Substitutions in a minibinder against a Bacillariaceae globin

The target was a globin domain-containing protein from Bacillariaceae.

Target sequence: MVHDMSYNTVSNVIATWEKVRQVKDYEHVVGTQLFQKFFASTPNAMTVFGFPKGSDPSSKDSLENPRFVKKAKWFIRVFIQMIERSLDMLGPDSELLTEILLELGQRHVRYGVDTSYYPAMGKVLLVVLDDVLDEKTFTPQVRKDWEEVYTALYTDMIEGHNMVNV

Starting binder sequence: EREDRRDLEEEVEEELEKFREKMMRELEEFMKEFKEEFGEDDGDGKLSEYDMKFFAIILSLAMFELLIPYKLFRRRLRRRLQ

Predicted structure:
Amino acid sequence: MVHDMSYNTVSNVIATWEKVRQVKDYEHVVGTQLFQKFFASTPNAMTVFGFPKGSDPSSKDSLENPRFVKKAKWFIRVFIQMIERSLDMLGPDSELLTEILLELGQRHVRYGVDTSYYPAMGKVLLVVLDDVLDEKTFTPQVRKDWEEVYTALYTDMIEGHNMVNV
Amino acid sequence: EREDRRDLEEEVEEELEKFREKMMRELEEFMKEFKEEFGEDDGDGKLSEYDMKFFAIILSLAMFELLIPYKLFRRRLRRRLQ
């Protein structure tokens, strides 16, 4: 639950994300790795993200596909903006943050997002962060902090998803 | 006192409408940018069914950021009216 996160956990996530943004061409690097690894582990999500059925996201050909690269860069930009804005709302605005996350989860039902996609994306995100940051930055404690933050966000989104009678 | 409250409610409603208009302009610009990158070059900028599905996901995440200032402003104004 987002209202249960500690200030130190949030602060560590913000600080380490600032280092991710210093990676050269991070939207391309992080975005394409995220898409490739996520769709490799969760191939049914391909059509939800607007790729034709039967696409092979793990092939080298996907990195040569301009549409794949464009979608990866657009996704990581808005995904990270959502996380950063959520972190800014912690504290006195946590009730409003919960309301927004519930609404977002409800909307995702219409898009065909399965609740299993959230933890799968979280696992892939942690792998990508481990790959692009050094061990001094992405320590075991920082990894746990990232797990806590992302899990709190999607737990509220899953609750919103489950409120829909479909 | 009743006149003062009515004047304040009118001022609040005007400020809320300004926020809605700003938000709509930002959404239009976001959609324009998306169509420029994903729309067909020799068409009228139409998005494919595949790109529309992607846009729905992207818009839902982007609306998160666009809605936050509006909801915060609205919440603060309601507190002033109570």

All structures and binding outcomes described here were predicted by computation, and none was measured.

The first mutant carried the binder substitutions F30L and F54Y, and it ranked far worse than the starting design, which remained the baseline. F30, in the binder's first helix, had rested on target W74 and V78, while F54, in the second, had lain among target F49, K71, W74 and F75. The mutant could not be placed reliably on the target, so there were no new contacts from which to judge either change.

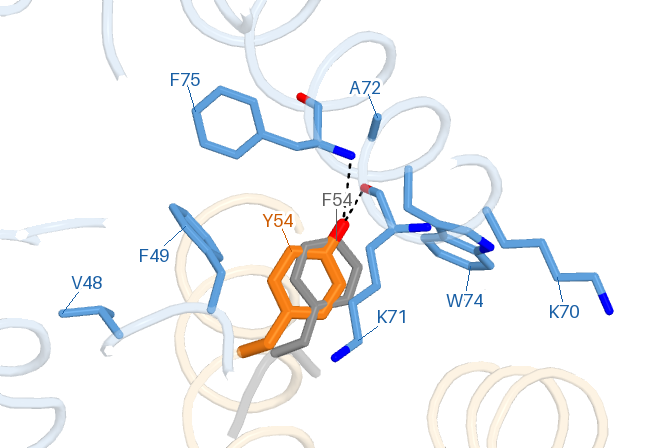
F54Y, with the old side chain in gray, the new one in orange, and target residues including F49, K71, W74 and F75 in blue. Each close-up shows one of several predicted models, with close polar atoms joined by dashes; some don't hold up in repeat predictions, and the text doesn't count them.

With L61Y and I68V, both in the second helix, the modelled interface improved. Leucine 61 had touched target F75, V78 and L104. Tyrosine gave up F75 but reached F79, M82 and H108, and it formed a hydrogen bond to H108 as binder S60 lost its own. Valine 68 kept target M89 and released R85. A ring with a polar tip plausibly suited this hydrophobic pocket edged by histidine, although its effect was not isolated. Both substitutions entered the baseline.

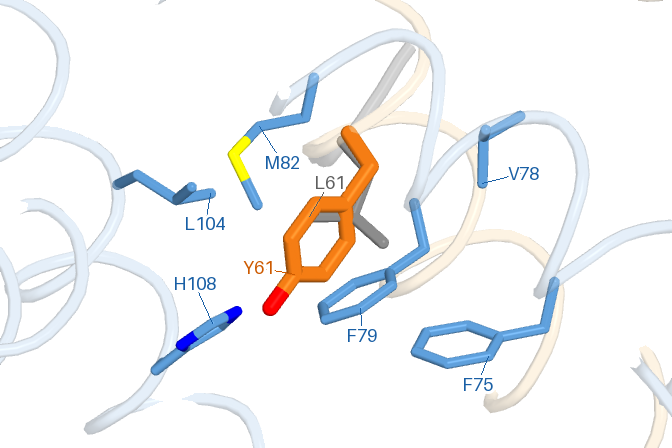
L61Y among target F75, V78, F79, M82, L104 and H108.

The pair I58L and L67K was strongly disfavored by the calculation. Leucine 58 met the same target residues as isoleucine, namely W74, F75 and V78. Binder position 67, previously without a steady partner, gained a salt bridge to target E103 but also approached the like charge of R107. Either altered branching at 58 or repulsion at 67 could have contributed, and this mutant alone did not distinguish them.

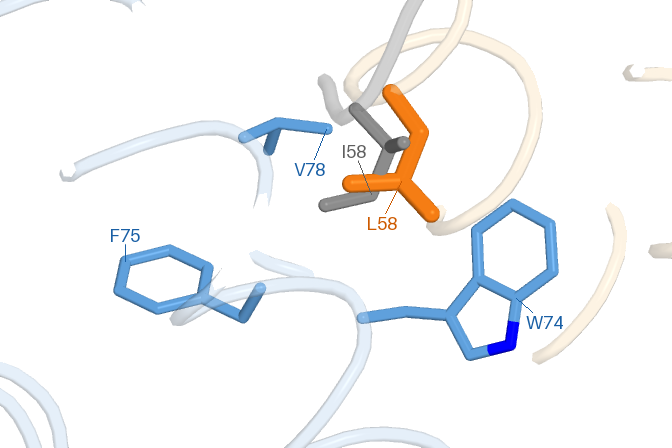
I58L against target W74, F75 and V78.

Combining F30W with S60A gave a design far inferior to the baseline by the score. Tryptophan kept the contact with target W74 and added V78, and alanine lay against target Y111 as serine had. The serine hydroxyl was gone, but it had made no steady hydrogen bond to the target in the baseline, so the contacts left the loss unexplained.

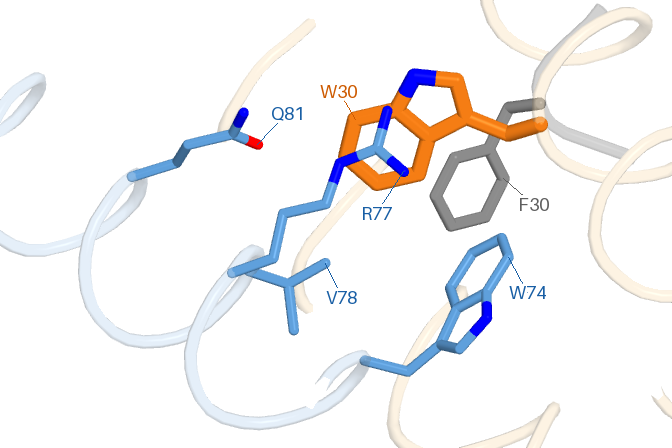
F30W near target W74, R77, V78 and Q81.

A mutant bearing F30K and F54Y was expected to be a much weaker binder. Lysine 30 only grazed target W74, on which phenylalanine had rested. Tyrosine 54 also left W74, reaching target F35 and hydrogen bonding to the backbone of K71 and F75. The new polar contacts may have been poor compensation for uncovering the large hydrophobic ring of W74.

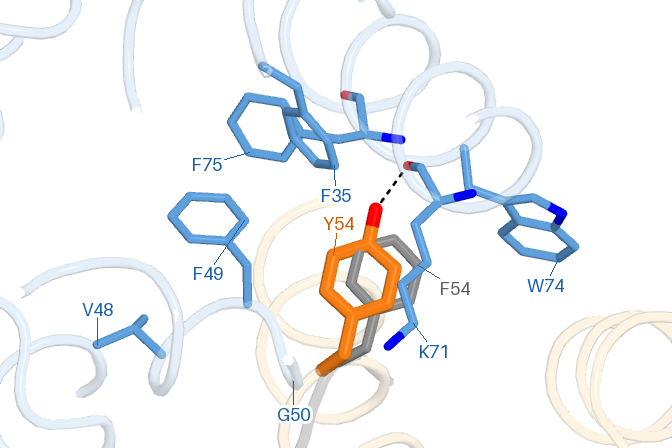
F54Y with target F35, F49, K71, W74 and F75.

When D51K and L72V were introduced, the modelled interface deteriorated sharply. Binder D51 had formed salt bridges with target R67 and K71, and binder L72 had leaned on target D93 and L96. No dependable bound arrangement emerged for the mutant. Placing a positive charge beside basic target residues was a likely cause, though the shorter side chain at 72 could not be excluded.

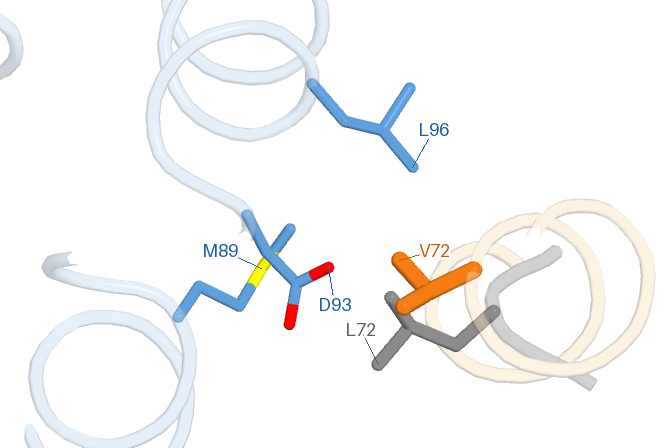
L72V near target M89, D93 and L96.

The substitutions F38L and K53R together ranked far worse than the baseline. Phenylalanine 38 had covered target K70, K71 and W74. Leucine retained the lysines and made a backbone hydrogen bond to target R67, but lost W74. Binder position 53 merely skimmed target T47, V48 and G50 with either side chain. This pattern pointed toward the lost aromatic contact, without proving it responsible.

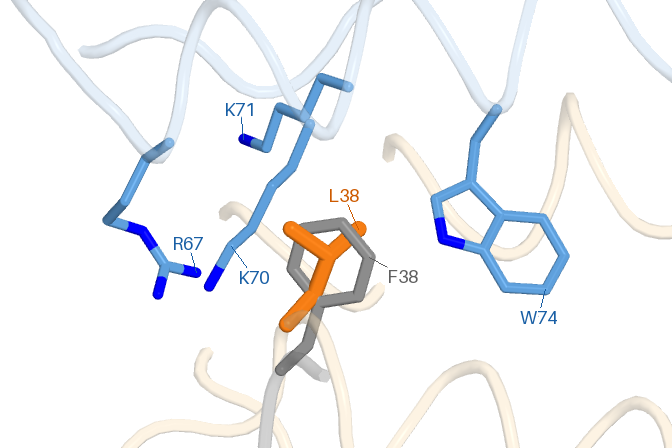
F38L beside target R67, K70, K71 and W74.

The calculation disfavored F64Y with E65Q. Binder F64 had sat among target M82, R85, L97, I100 and L101. Tyrosine exchanged R85 and L97 for L104 and hydrogen bonded to S86. Glutamine 65 bonded to the backbone of target Q81 but, being neutral, could not keep the glutamate's salt bridge to R85. The cost may have come from that loss or from bringing a hydroxyl into a largely nonpolar site.

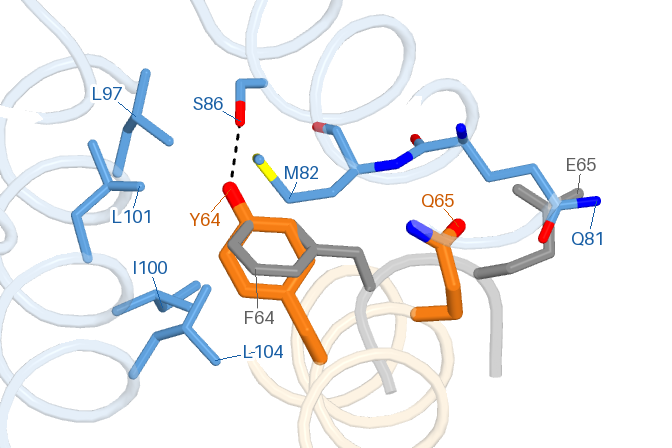
F64Y and E65Q with target Q81, M82, S86, L97, I100, L101 and L104.

Pairing E37Q with F54Y produced a design inferior by the score. Binder E37 had made a hydrogen bond to target W74 and a backbone hydrogen bond to K70, whereas glutamine only lay against W74. Tyrosine 54 bonded to the backbone of target K71 and traded F49 and W74 for G50 and F51. Every mutant containing F54Y had fallen behind its baseline, which suggested that the hydroxyl disturbed the seating of the ring, although another substitution always accompanied it.

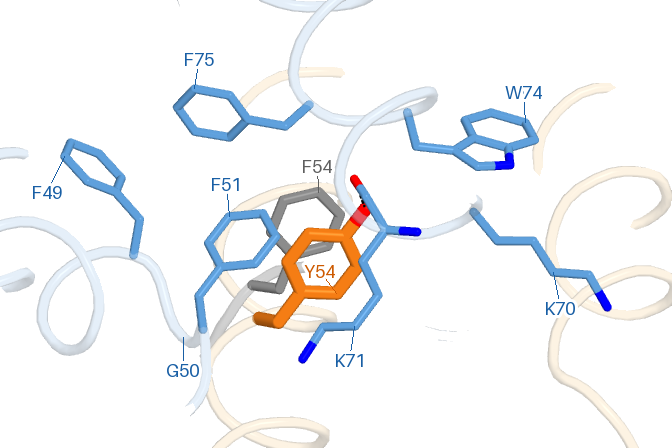
F54Y beside target F49, G50, F51, K71 and W74.

The mutant with Y61V and E65D ranked worse. Valine 61 still touched target V78 and M82 but fell short of F79, L104 and H108, and the hydrogen bond to H108 passed back to binder S60. Aspartate 65 preserved both the contact with target Q81 and the salt bridge to R85. An underfilled pocket around binder position 61 was therefore the more natural explanation.

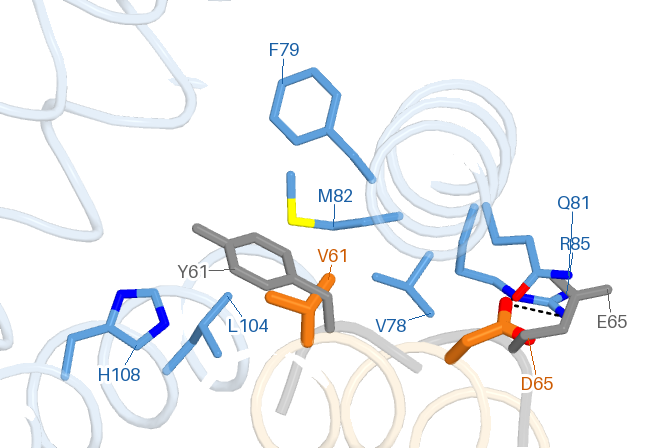
Y61V and E65D with target V78, F79, Q81, M82, R85, L104 and H108.

Introducing F30M and Y61W made the modelled interface deteriorate greatly. Methionine 30 stayed on target W74. Tryptophan 61 picked up target F75 but lost L104 and the hydrogen bond to H108, while binder A56, I58 and F64 lost touch with target Y111, F75 and R85, respectively. The larger ring may have displaced its neighbors. Set beside leucine and valine as well, tyrosine appeared to offer the best match of size and polarity.

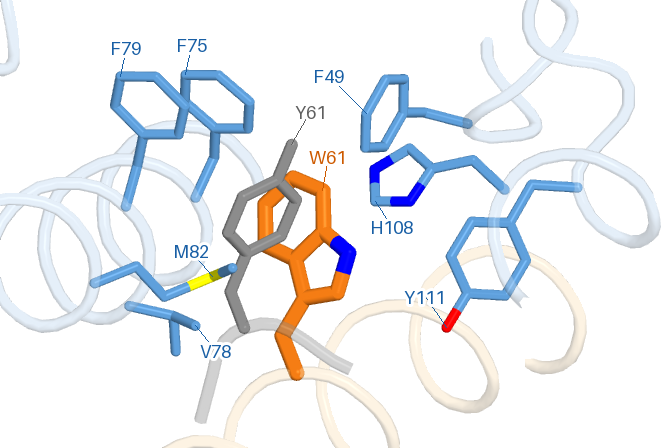
Y61W among target F75, V78, F79, M82 and H108.

The combination of F30W and A62K was favored by the calculation. Tryptophan 30 rested on target W74 as phenylalanine had, and lysine 62, like alanine, scarcely reached target V78. Binder F64 lost its contact with target R85, and binder E65 its salt bridge to the same residue, so the contacts did not account for the gain. Because F30W had fared far worse alongside S60A, the accompanying substitution evidently mattered, which cast some suspicion on S60A. F30W and A62K joined L61Y and I68V in the baseline.

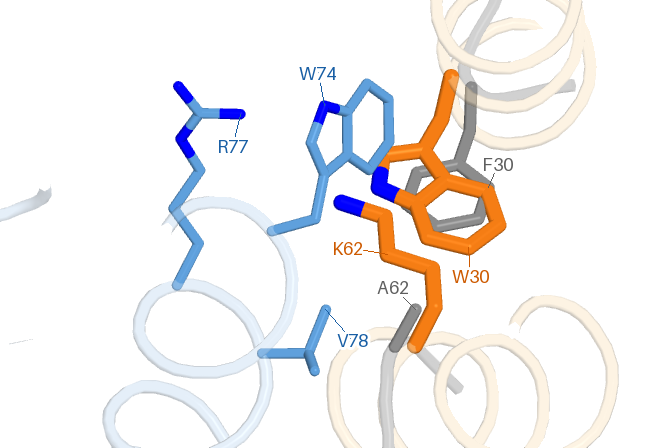
F30W and A62K near target W74, R77 and V78.

With M31K and Y50D, the ranking was essentially unchanged, and the baseline was retained. Binder position 31 had no steady target contact before or after. Tyrosine 50 had spread over the target loop of G50, F51 and P52, whereas aspartate touched only G50. Elsewhere, binder I57 gained target F49 and lost Y111, and binder S60 replaced Y61 as the hydrogen bond partner of target H108. Broad coverage of the loop appeared dispensable.

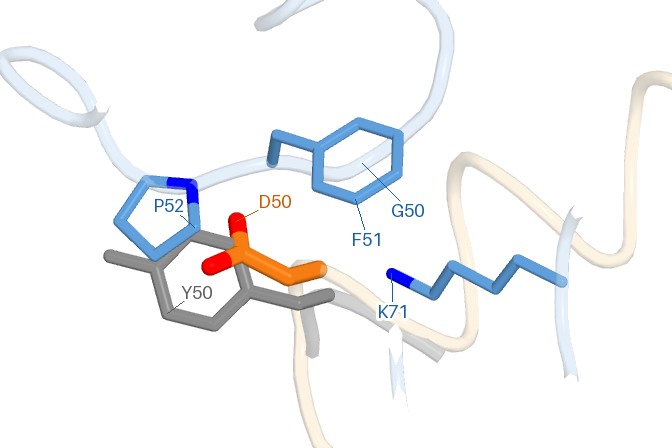
Y50D beside target G50, F51, P52 and K71.

A mutant joining Y50D to L67K was about level with the baseline by the score and was not adopted. Aspartate 50 again kept only target G50. Lysine 67, replacing a leucine with no steady contact, again paired with target E103 while lying close to R107. Tolerance of L67K here suggested that I58L had driven the earlier large loss, although the background differed.

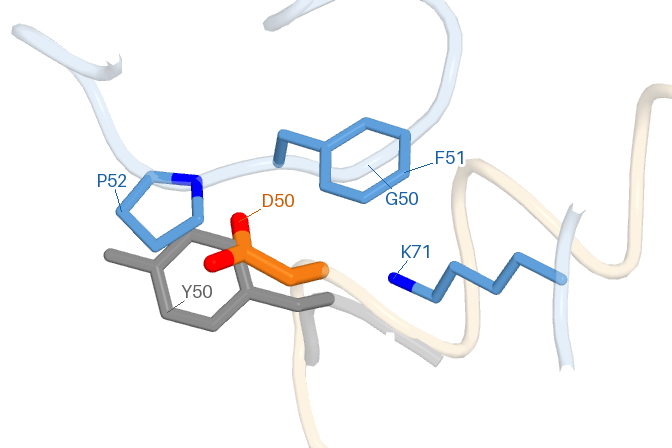
Y50D with target G50, F51, P52 and K71.

The design carrying A56E and I57R was expected to be a weaker binder. Alanine 56 had lain against target Y111 and made a backbone hydrogen bond to it, but glutamate hardly met that residue. Isoleucine 57 had contacted target V48 and Y111. Arginine hydrogen bonded to their backbones and lay along F49 and Y111. New salt bridges appeared elsewhere, yet binder F54, Y61 and F64 lost target F49, F79 and L101, respectively. Polar contacts seemed to have been gained at the expense of hydrophobic fit.

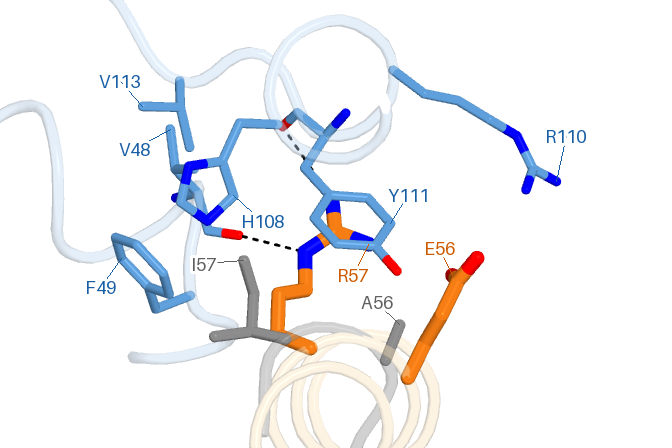
I57R and A56E near target V48, F49, H108 and Y111.

The calculation had no clear preference between the baseline and a mutant with A56E and P69R, so the baseline stood. Here glutamate 56 preserved alanine's contact and backbone hydrogen bond with target Y111. Arginine 69 settled against target R85, which proline had only brushed, without evident net benefit. Since A56E could be accommodated, I57R became the likelier source of the preceding loss.

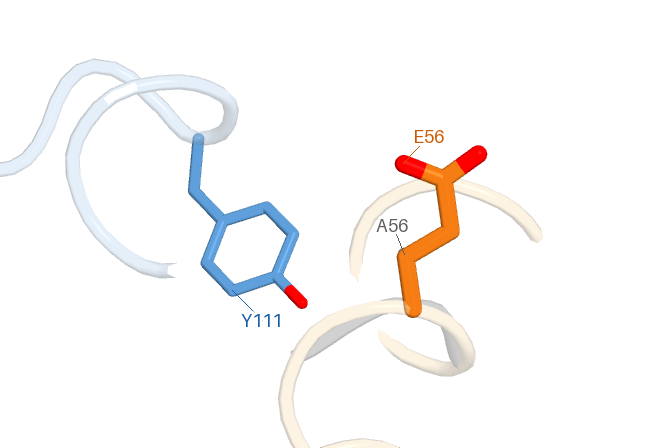
A56E beside target Y111.

The best design overall carried F30W, L61Y, A62K and I68V. It ranked far better than the starting design, and its interface was predicted with confidence.

Final binder sequence: EREDRRDLEEEVEEELEKFREKMMRELEEWMKEFKEEFGEDDGDGKLSEYDMKFFAIILSYKMFELLVPYKLFRRRLRRRLQ

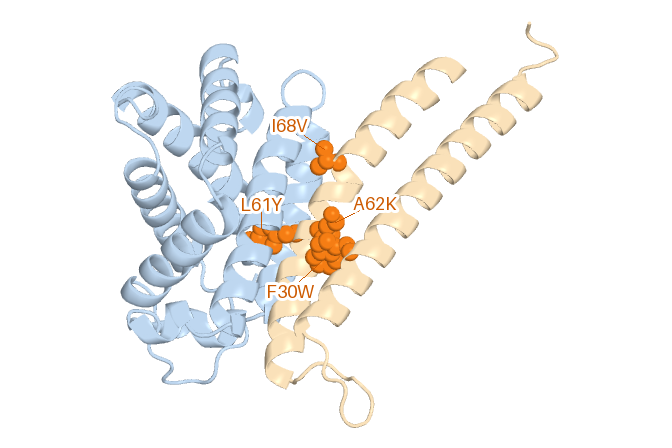
The whole final complex, with the target in pale blue, the binder in pale orange, and the side chains that differ from the start as orange spheres.

The predictions favored a binder that enclosed target W74 and filled the adjoining hydrophobic surface. On the binder, this meant aromatic residues at 30, 34 and 38, phenylalanine at 54, isoleucine at 58, and a glutamate at 37 to hydrogen bond with W74. Further along the second helix, the favored design placed tyrosine at 61, reaching target F79, M82 and H108, and phenylalanine at 64 against target M82, I100, L101 and L104. It kept an acidic residue at 51 facing target R67 and K71, and a hydrophobic one at 57 between target V48 and Y111. Lysine at 62 and valine at 68 were part of the improved designs, though their separate contributions were unknown.

Binder positions 31, 50, 56, 67 and 69 each accepted a charged residue in at least one combination. The changes to avoid, all inferred from paired substitutions, were charge reversal at 51, nonaromatic residues at 30 or 38, a ring hydroxyl at 54 and possibly 64, arginine at 57, and valine or tryptophan at 61. Even the conservative I58L and S60A warranted caution. Added hydrogen bonds and salt bridges generally did not rescue predicted binding when the hydrophobic fit was disturbed.